# Editing a nanobody against an Olsenella protein

The target is a putative Se/S carrier protein-like domain-containing protein from Olsenella.

Target sequence: MAAQMRLVATFVSHFAAMRFRGLCQKAGWEVELMPVPRSLSSSCGTCASYVPGTAEELLPAGAKEDELELVARESKDGFEVVWRHEG

Starting nanobody, numbered sequentially along the chain: QVQLVESGGGVVQTGDSLMLSCTVSGHTSNINALGWFRQTPRKQREFVAAIVTVRDAEIYGNSVKGRFTVSRDNAKNMVYLRMNSLKPEDTAVYFCAVARLIRGRARDEEPYDYWGQGTQVTVSS

Modelled complex:
Amino acid sequence: MAAQMRLVATFVSHFAAMRFRGLCQKAGWEVELMPVPRSLSSSCGTCASYVPGTAEELLPAGAKEDELELVARESKDGFEVVWRHEG
Amino acid sequence: QVQLVESGGGVVQTGDSLMLSCTVSGHTSNINALGWFRQTPRKQREFVAAIVTVRDAEIYGNSVKGRFTVSRDNAKNMVYLRMNSLKPEDTAVYFCAVARLIRGRARDEEPYDYWGQGTQVTVSS
């Protein structure tokens, strides 16, 4: 539990979400596409819930910054945004 | 833009301790990792240590694990590298680096967008 952390990424499009899932699957990371939680906003209604493989990772190799809108970690009170695209 | 300035380098003896500091300024939102790398004239830049801020995780290179400690002070926008039990092979220019978004591993150079100019550490035998 302490070494693994569930994250949510949101995307500019459904295609971006599907590509991200593929990158996670290639890396061997647990990943599932799901509806965007009410507490987060997104350009498309699909996000990825995923678990990076190690403590030193956040996004899989090959992820493109311009395809992402935000990354949040799951907490007891919902989601804490830990990165947001600035453009 | 993020600006990084290292300080605290110098000449010390084998077995000594030294603390390096890195001041992080400018646009400091969205920082996923704060890292230290080092460079000798004859080798590629080597990963030393990093803090993965989102996960509050400290990551160390194999050659420094157990001897070096990385830490941060968010209020002062400072990153520190405490180096204990220094050896001549630790002699290098030490660089502070920032990754705004980690794609891949925090021990690799590729994620790091911004780099300081470096500070020299010299360990005499």

Every structure and every effect on binding described here is a computer prediction, not a measurement.

## CDR2, CDR3 and the target's loops

Step 1 makes two edits to the binder, R55F in CDR2 and I102V in CDR3. Their predicted effect on binding is strongly favorable. The binder's Arg55 lies against target Met5 and Ala55 and forms hydrogen bonds to the backbone of target Ala3, Thr54 and Glu57. Phe55 gives up those bonds but extends the nonpolar contact to target Leu7 and Pro52. Val102 keeps the isoleucine's backbone hydrogen bond with target Leu59, and it adds both a backbone bond and close contact with target Leu58.

A ring plausibly suits the hydrophobic patch around position 55 better than a charged group, which is costly to strip of water. The edits arrive together, however, so neither can take sole credit. Both are carried forward.

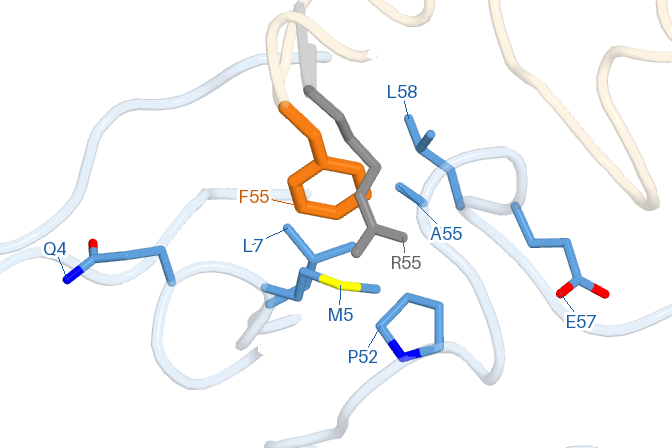
R55F near target Met5, Leu7, Pro52 and Ala55, with the old side chain in gray, the new one in orange and target residues in blue. These views use one predicted model apiece and draw its polar contacts as dashes; the discussion ignores those that don't recur across predictions.

Step 2 combines I59Y in CDR2 with L101M in CDR3. This variant is predicted to bind the target much worse than the best design so far. The binder's Ile59 touches target Glu56, while Tyr59 also reaches target Ala55 and forms a hydrogen bond to the Glu56 backbone. Met101 meets target Leu59 and Trp83, just as the leucine does. The binder's Ala106 loses its close fit against Glu56, which may mean that the tyrosine crowds this spot, but the contacts do not account well for so large a drop. Both edits are discarded.

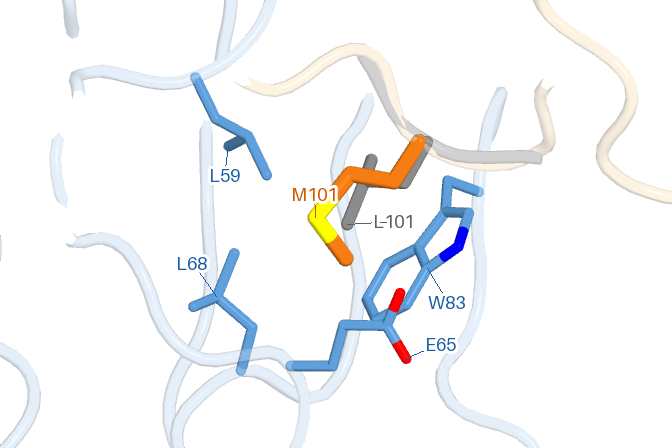
L101M beside target Leu59, Glu65, Leu68 and Trp83.

Step 3 makes the single CDR3 edit R103L. This form of the binder is expected to grip the target more tightly. Arg103 only grazes target Leu59, Ala63 and Glu65, so its charge has no firm partner. Leu103 settles against target Leu59. The likely benefit is that a nonpolar side chain now meets a nonpolar surface, and the gain comes even though the binder's Val102 loses its backbone bond with Leu59. R103L joins the best design so far.

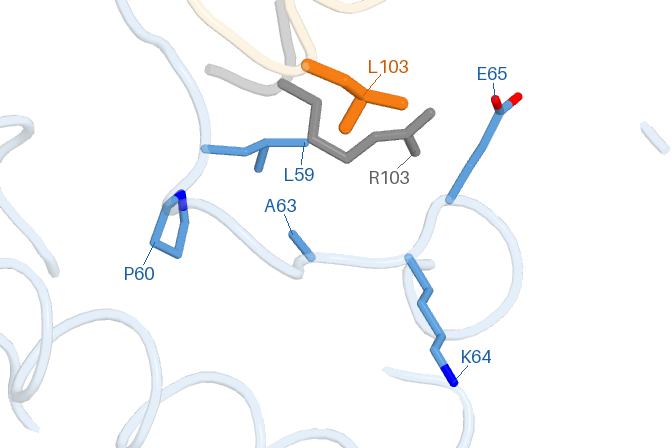
R103L among target Leu59, Pro60, Ala63 and Glu65.

In step 4 the binder undergoes V52E in CDR2 and L103V, and its complex with the target is predicted to form about as readily as before. Glu52 keeps the valine's contact with target Glu56 and adds target Leu58. Val103 stays against target Leu59 and also touches Ala63. A smaller hydrophobic residue may be adequate at 103, and an acid near Glu56 brings no obvious penalty here, although opposing effects could be cancelling. Neither edit is kept.

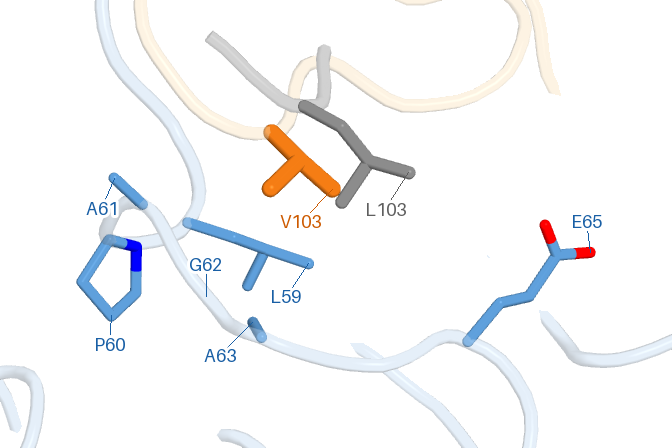
L103V with the target stretch from Leu59 to Ala63, and Glu65.

## Around target Glu56 and Leu58

Step 5 pairs V102Y with R107D, both in CDR3. If these edits were made, binding would probably be severely compromised. The binder's Val102 rests on target Leu58, whereas Tyr102 spreads across target Glu56, Glu57 and Leu58. Arg107 forms a salt bridge with Glu56, and Asp107 replaces that attraction with a negative charge close to another negative charge. Repulsion is a natural explanation, but the bulk of the tyrosine may contribute as well. The pair is dropped.

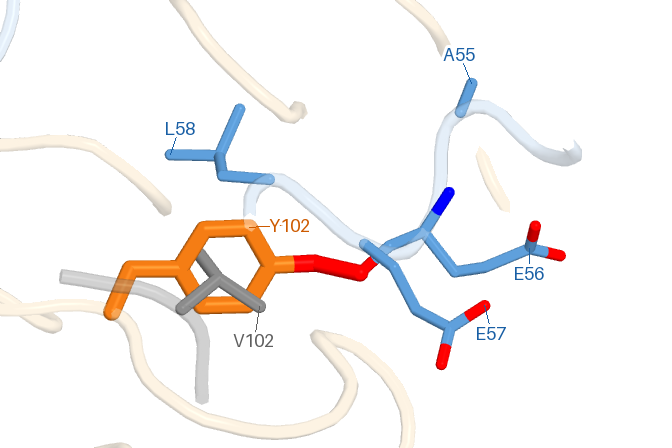
V102Y next to target Ala55, Glu56, Glu57 and Leu58.

Step 6 introduces N32Q in CDR1 and A57S in CDR2. Judged against the best design so far, they confer greatly diminished predicted binding. The binder's Asn32 touches target Leu58 and Val82 and forms a hydrogen bond to the Val82 backbone. The longer Gln32 keeps Leu58 but shifts to target Trp83 and loses that bond. Where the binder's Ala57 just brushes target Ala55, Ser57 bonds to its backbone and touches target Ala2.

Nearby, the binder's Val54 loses contact with target Arg73, and its Phe55 loses target Leu7. The new polar contact may thus come at the price of a less well seated CDR2. Neither edit is retained.

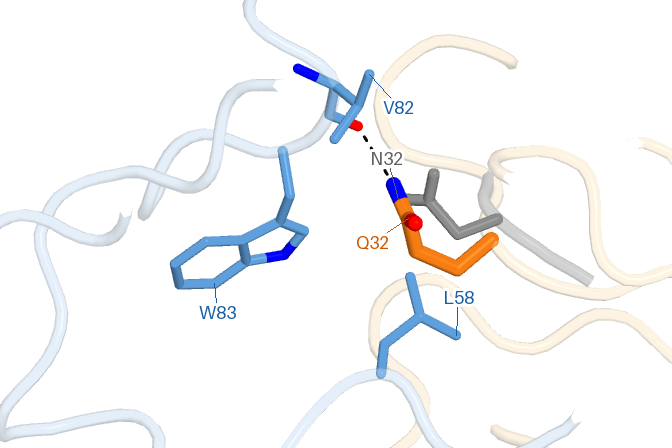
N32Q beside target Leu58, Val82 and Trp83.

Step 7 makes V52W and the CDR3 edit R105N. The computed effect on binding is highly detrimental. Before the edits, the binder's Val52 lies against target Glu56, and its Arg105 against Glu56 and Glu57. Afterwards the binder cannot be placed reliably on the target, so there are no new contacts to interpret. Tryptophan could be too large for the site, or the long, positive arginine could be missed beside the acidic loop. The best design so far stands.

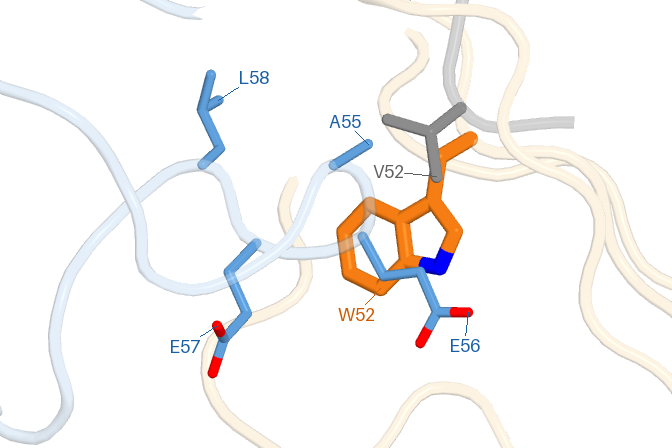
V52W with target Ala55, Glu56, Glu57 and Leu58.

Step 8 combines I59W and L101F. The variant is predicted to bind far more weakly. The binder's Trp59 adds target Ala55 to the isoleucine's contact with Glu56. Phe101 adds target Glu65 to the leucine's contacts with Leu59 and Trp83. Meanwhile, the binder's Arg100 switches its salt bridge from target Glu65 to Glu86.

As in step 2, a large ring at position 59 coincides with the binder's Ala106 losing its close fit against Glu56. This suggests crowding, though position 101 changes in both steps too. Touching more of the target does not guarantee a better fit, and both edits are set aside.

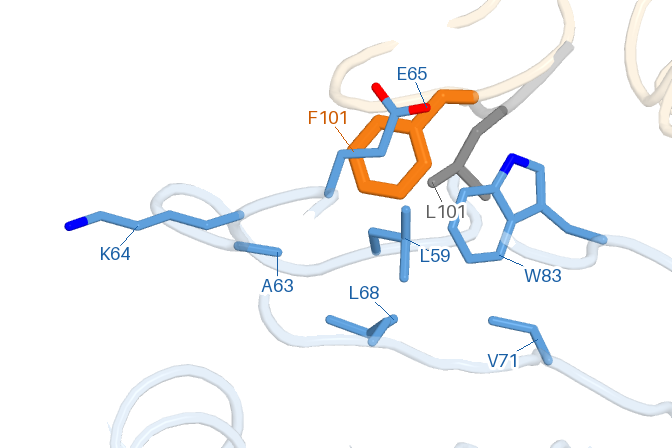
L101F among target Leu59, Glu65, Val71 and Trp83.

Step 9 makes A106V in CDR3. This form is expected to grip the target about as tightly as the best design so far. Both residues lie against target Glu56 and share a backbone-to-backbone hydrogen bond with it. Such a bond needs no particular side chain, which may be why a modest increase in size is tolerated. The binder's Arg100 loses its salt bridge with target Glu65 at no evident cost. Ala106 stays.

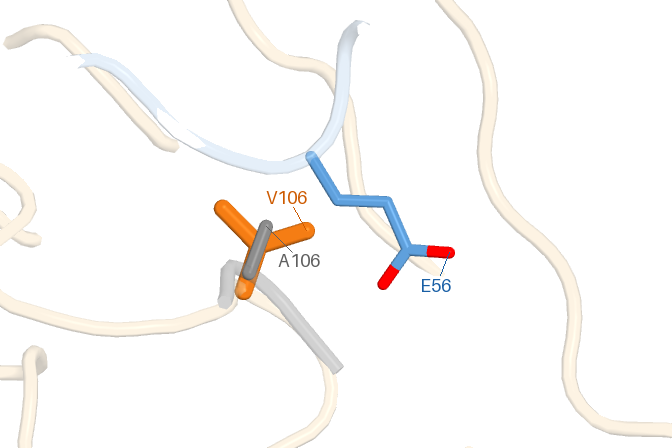
A106V beside target Glu56.

In step 10 the binder undergoes F55W, and the modelled complex forms about as readily as before. Trp55 preserves the phenylalanine's contacts with target Met5, Leu7 and Ala55. It gives up target Pro52 and reaches Leu58 and Arg73 instead. The patch seems to accept either aromatic ring, with the larger one trading contacts for no net benefit. Phe55 is retained.

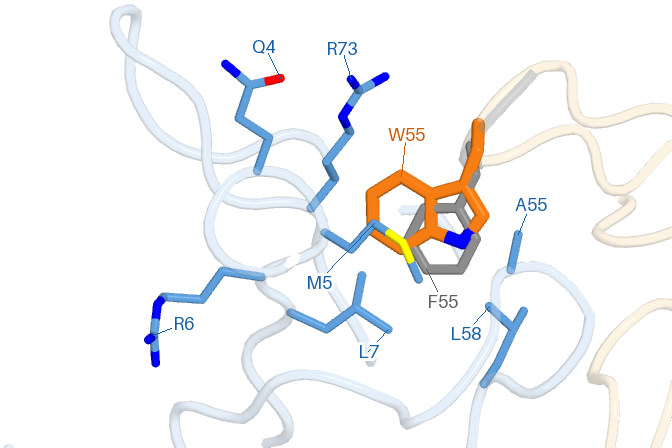
F55W among target Met5, Leu7, Ala55, Leu58 and Arg73.

Step 11 makes V102R. With this edit, binding would probably be badly impaired. Arg102 keeps the valine's contact with target Leu58, adds Glu57 and forms a hydrogen bond to the backbone of target Glu56. Yet it makes no salt bridge with either glutamate, and the binder's Asn32 loses both its contact and its hydrogen bond with target Val82.

Because the edit is made alone, it shows that a positive charge near an acidic loop is not automatically helpful. Together with step 5, it suggests that position 102 prefers a compact nonpolar residue. Val102 stays.

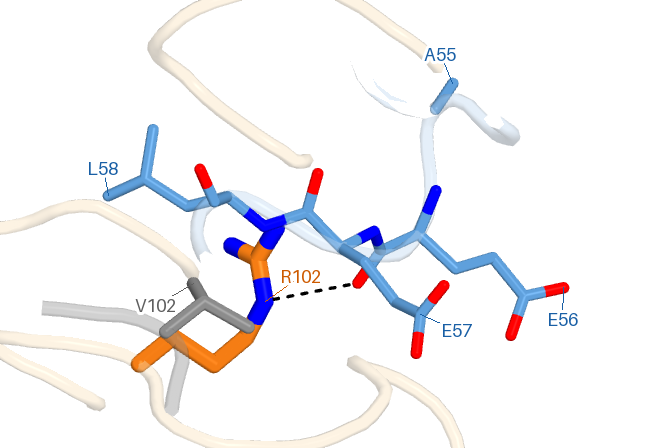
V102R next to target Ala55, Glu56, Glu57 and Leu58.

## CDR1 and the edges of the site

Step 12 makes two CDR1 edits, N30M and N32W. Compared with the best design so far, they confer improved predicted binding. The binder's Asn30 touches target Trp83 and forms hydrogen bonds with Glu86 and the Arg84 backbone. Met30 instead lies along Val81 and Val82 in a target strand. Trp32 gives up the asparagine's hold on Val82, keeps target Leu58 and adds Glu57. The binder's Val102 also gains contact with target Leu59 and Glu65, while its Leu101 leaves Leu59.

Covering nonpolar surface apparently outweighs the lost hydrogen bonds. This fits step 6, where glutamine also loses the Val82 bond but offers no large ring in return. The contributions of the two edits cannot be separated, and both are carried forward.

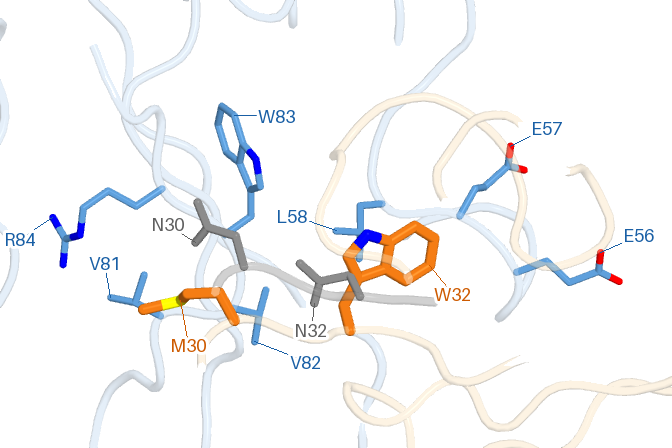
N32W and N30M with target Glu57, Leu58, Val81, Val82 and Trp83.

Step 13 pairs D56A in CDR2 with L103K. The predicted effect on binding is unfavorable. Neither Asp56 nor Ala56 of the binder makes a lasting contact with the target. Leu103, which now rests on target Ala63, becomes a lysine that only skims Ala63 and Glu65. The binder's Met30 also moves from target Val81 and Val82 to Trp83. The lysine resembles the loosely held arginine of step 3, again suggesting that 103 is better nonpolar, although D56A could act indirectly. Both edits are discarded.

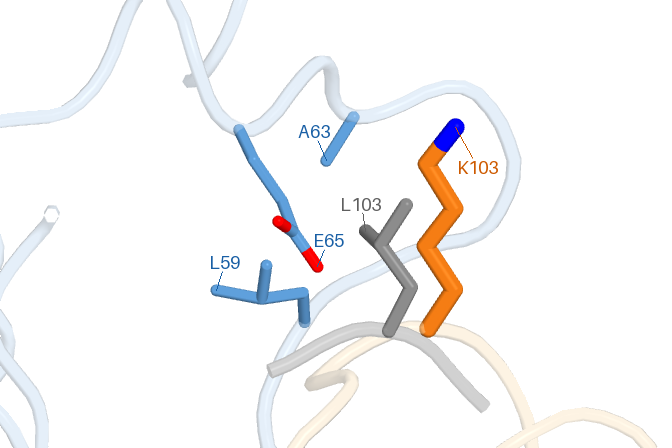
L103K near target Leu59, Ala63 and Glu65.

## The patch at target Met5, Leu7 and Pro52

Step 14 combines F55L and L101I. This variant is computed to bind the target worse. The binder's Leu55 keeps target Met5 and Ala55 and picks up Leu58, but it loses the phenylalanine's contacts with Leu7 and Pro52. Leu101 is by now only in glancing contact with target Trp83, and Ile101 has no consistent partner. The larger change in contacts is at position 55, but this pair alone cannot assign the cause. Neither edit is kept.

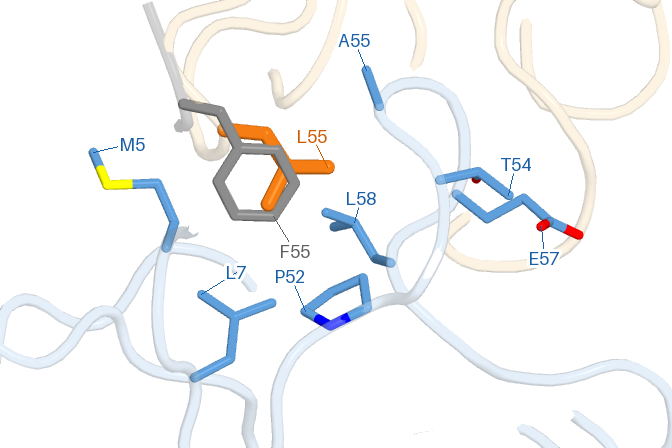
F55L with target Met5, Leu7, Pro52, Ala55 and Leu58.

Step 15 makes F55L by itself. This form of the binder is predicted to grip the target less tightly. Here Leu55 touches target Leu7, Pro52 and Ala55 but misses Met5. In both leucine variants, part of the patch goes uncovered, so the side chain is probably too small to span it as a ring does. F55L is therefore enough to lower predicted binding without L101I, and it is rejected.

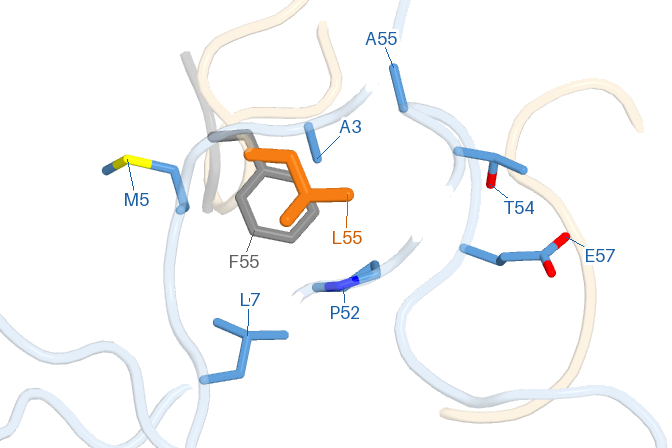
F55L beside target Met5, Leu7, Pro52 and Ala55.

In step 16 the binder undergoes F55N, and the complex is expected to form less readily. Asn55 retains only target Met5, losing Leu7, Pro52 and Ala55. The binder's Trp32 also loses its contact with target Glu57. A short polar side chain appears poorly suited to this broad, nonpolar surface, in keeping with the preference for an aromatic residue. Phe55 remains.

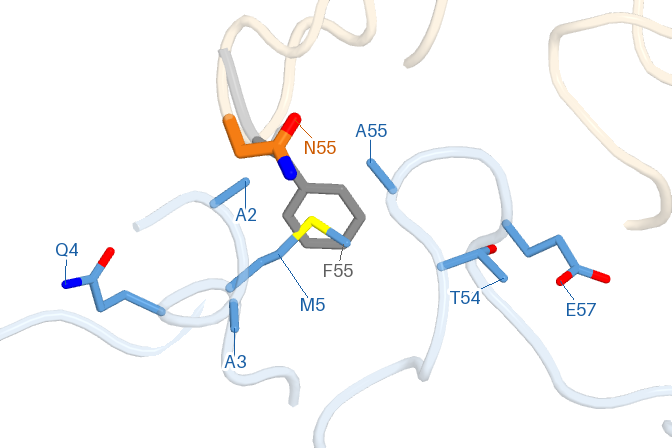
F55N near target Gln4, Met5, Thr54 and Ala55.

## CDR2 beside target Glu56

Step 17 makes I59T. If this edit were adopted, binding would probably be largely untouched. The binder's Thr59 preserves the isoleucine's contact with target Glu56 and adds a hydrogen bond to it, while the binder's Arg107 fits less closely against that glutamate. A new hydrogen bond often gains little because it replaces bonds to water, which may be the case here. Ile59 stays.

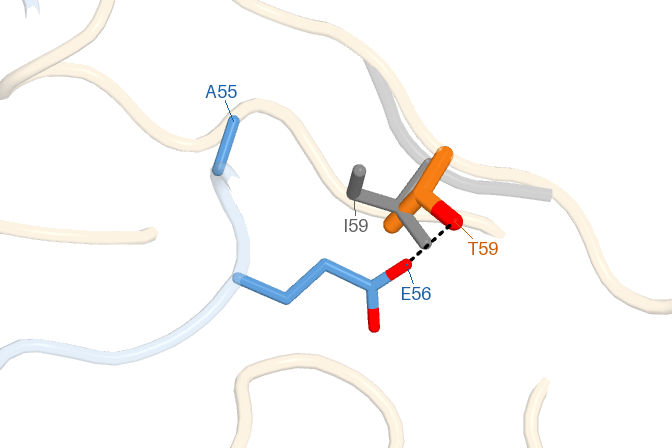
I59T beside target Ala55 and Glu56.

Step 18 makes I59V. Judged against the best design so far, it confers essentially no change in predicted binding. The binder's Val59 touches target Glu56 just as isoleucine does, so the extra carbon of isoleucine seems dispensable. Isoleucine, threonine and valine are all compact and branch close to the backbone, and they perform alike. The edit is not carried forward.

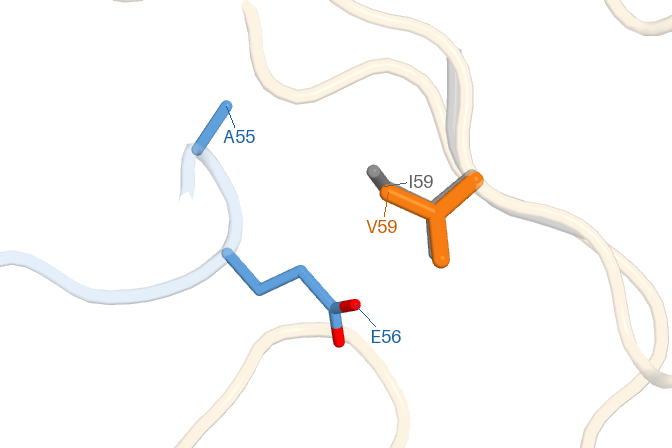
I59V beside target Ala55 and Glu56.

## What this target wants from a binder

The best design overall is the one from step 12, carrying N30M, N32W, R55F, I102V and R103L. It is predicted to bind far better than the starting nanobody, with a confidently modelled interface.

Final sequence: QVQLVESGGGVVQTGDSLMLSCTVSGHTSMIWALGWFRQTPRKQREFVAAIVTVFDAEIYGNSVKGRFTVSRDNAKNMVYLRMNSLKPEDTAVYFCAVARLVLGRARDEEPYDYWGQGTQVTVSS

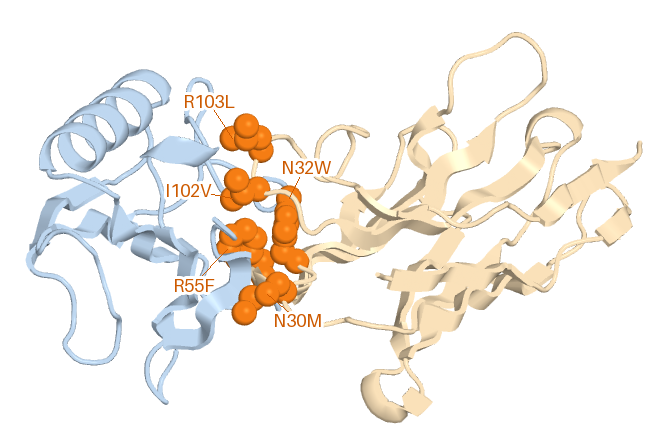
The whole final complex, with the target in pale blue, the binder in pale orange and the side chains that differ from the start as orange spheres.

The predictions favor nonpolar side chains matched in size to their sites. Binder position 55 does best with phenylalanine or tryptophan over the patch formed by target Met5, Leu7, Pro52 and Ala55. Position 102 suits a compact valine against target Leu58 and Leu59, and 103 suits a hydrophobic residue such as leucine near target Leu59 and Ala63. In CDR1, Met30 and Trp32 are favored as a pair, covering target Val81, Val82, Glu57 and Leu58.

The best design also keeps its main polar anchors: the binder's Val54 backbone bonds to target Arg73, while its Ala106 backbone and Arg107 side chain hold target Glu56. Position 106 accepts alanine or valine, and position 59 accepts isoleucine, valine or threonine.

The predictions argue most directly against leucine or asparagine at binder position 55 and arginine at 102 or 103. Paired edits give less certain warnings against large rings at 52, 59 and 102, lysine at 103 and an acid at 107. Across these steps, added hydrogen bonds bring no dependable benefit, and the predicted gains all accompany a closer fit to the target's nonpolar surfaces.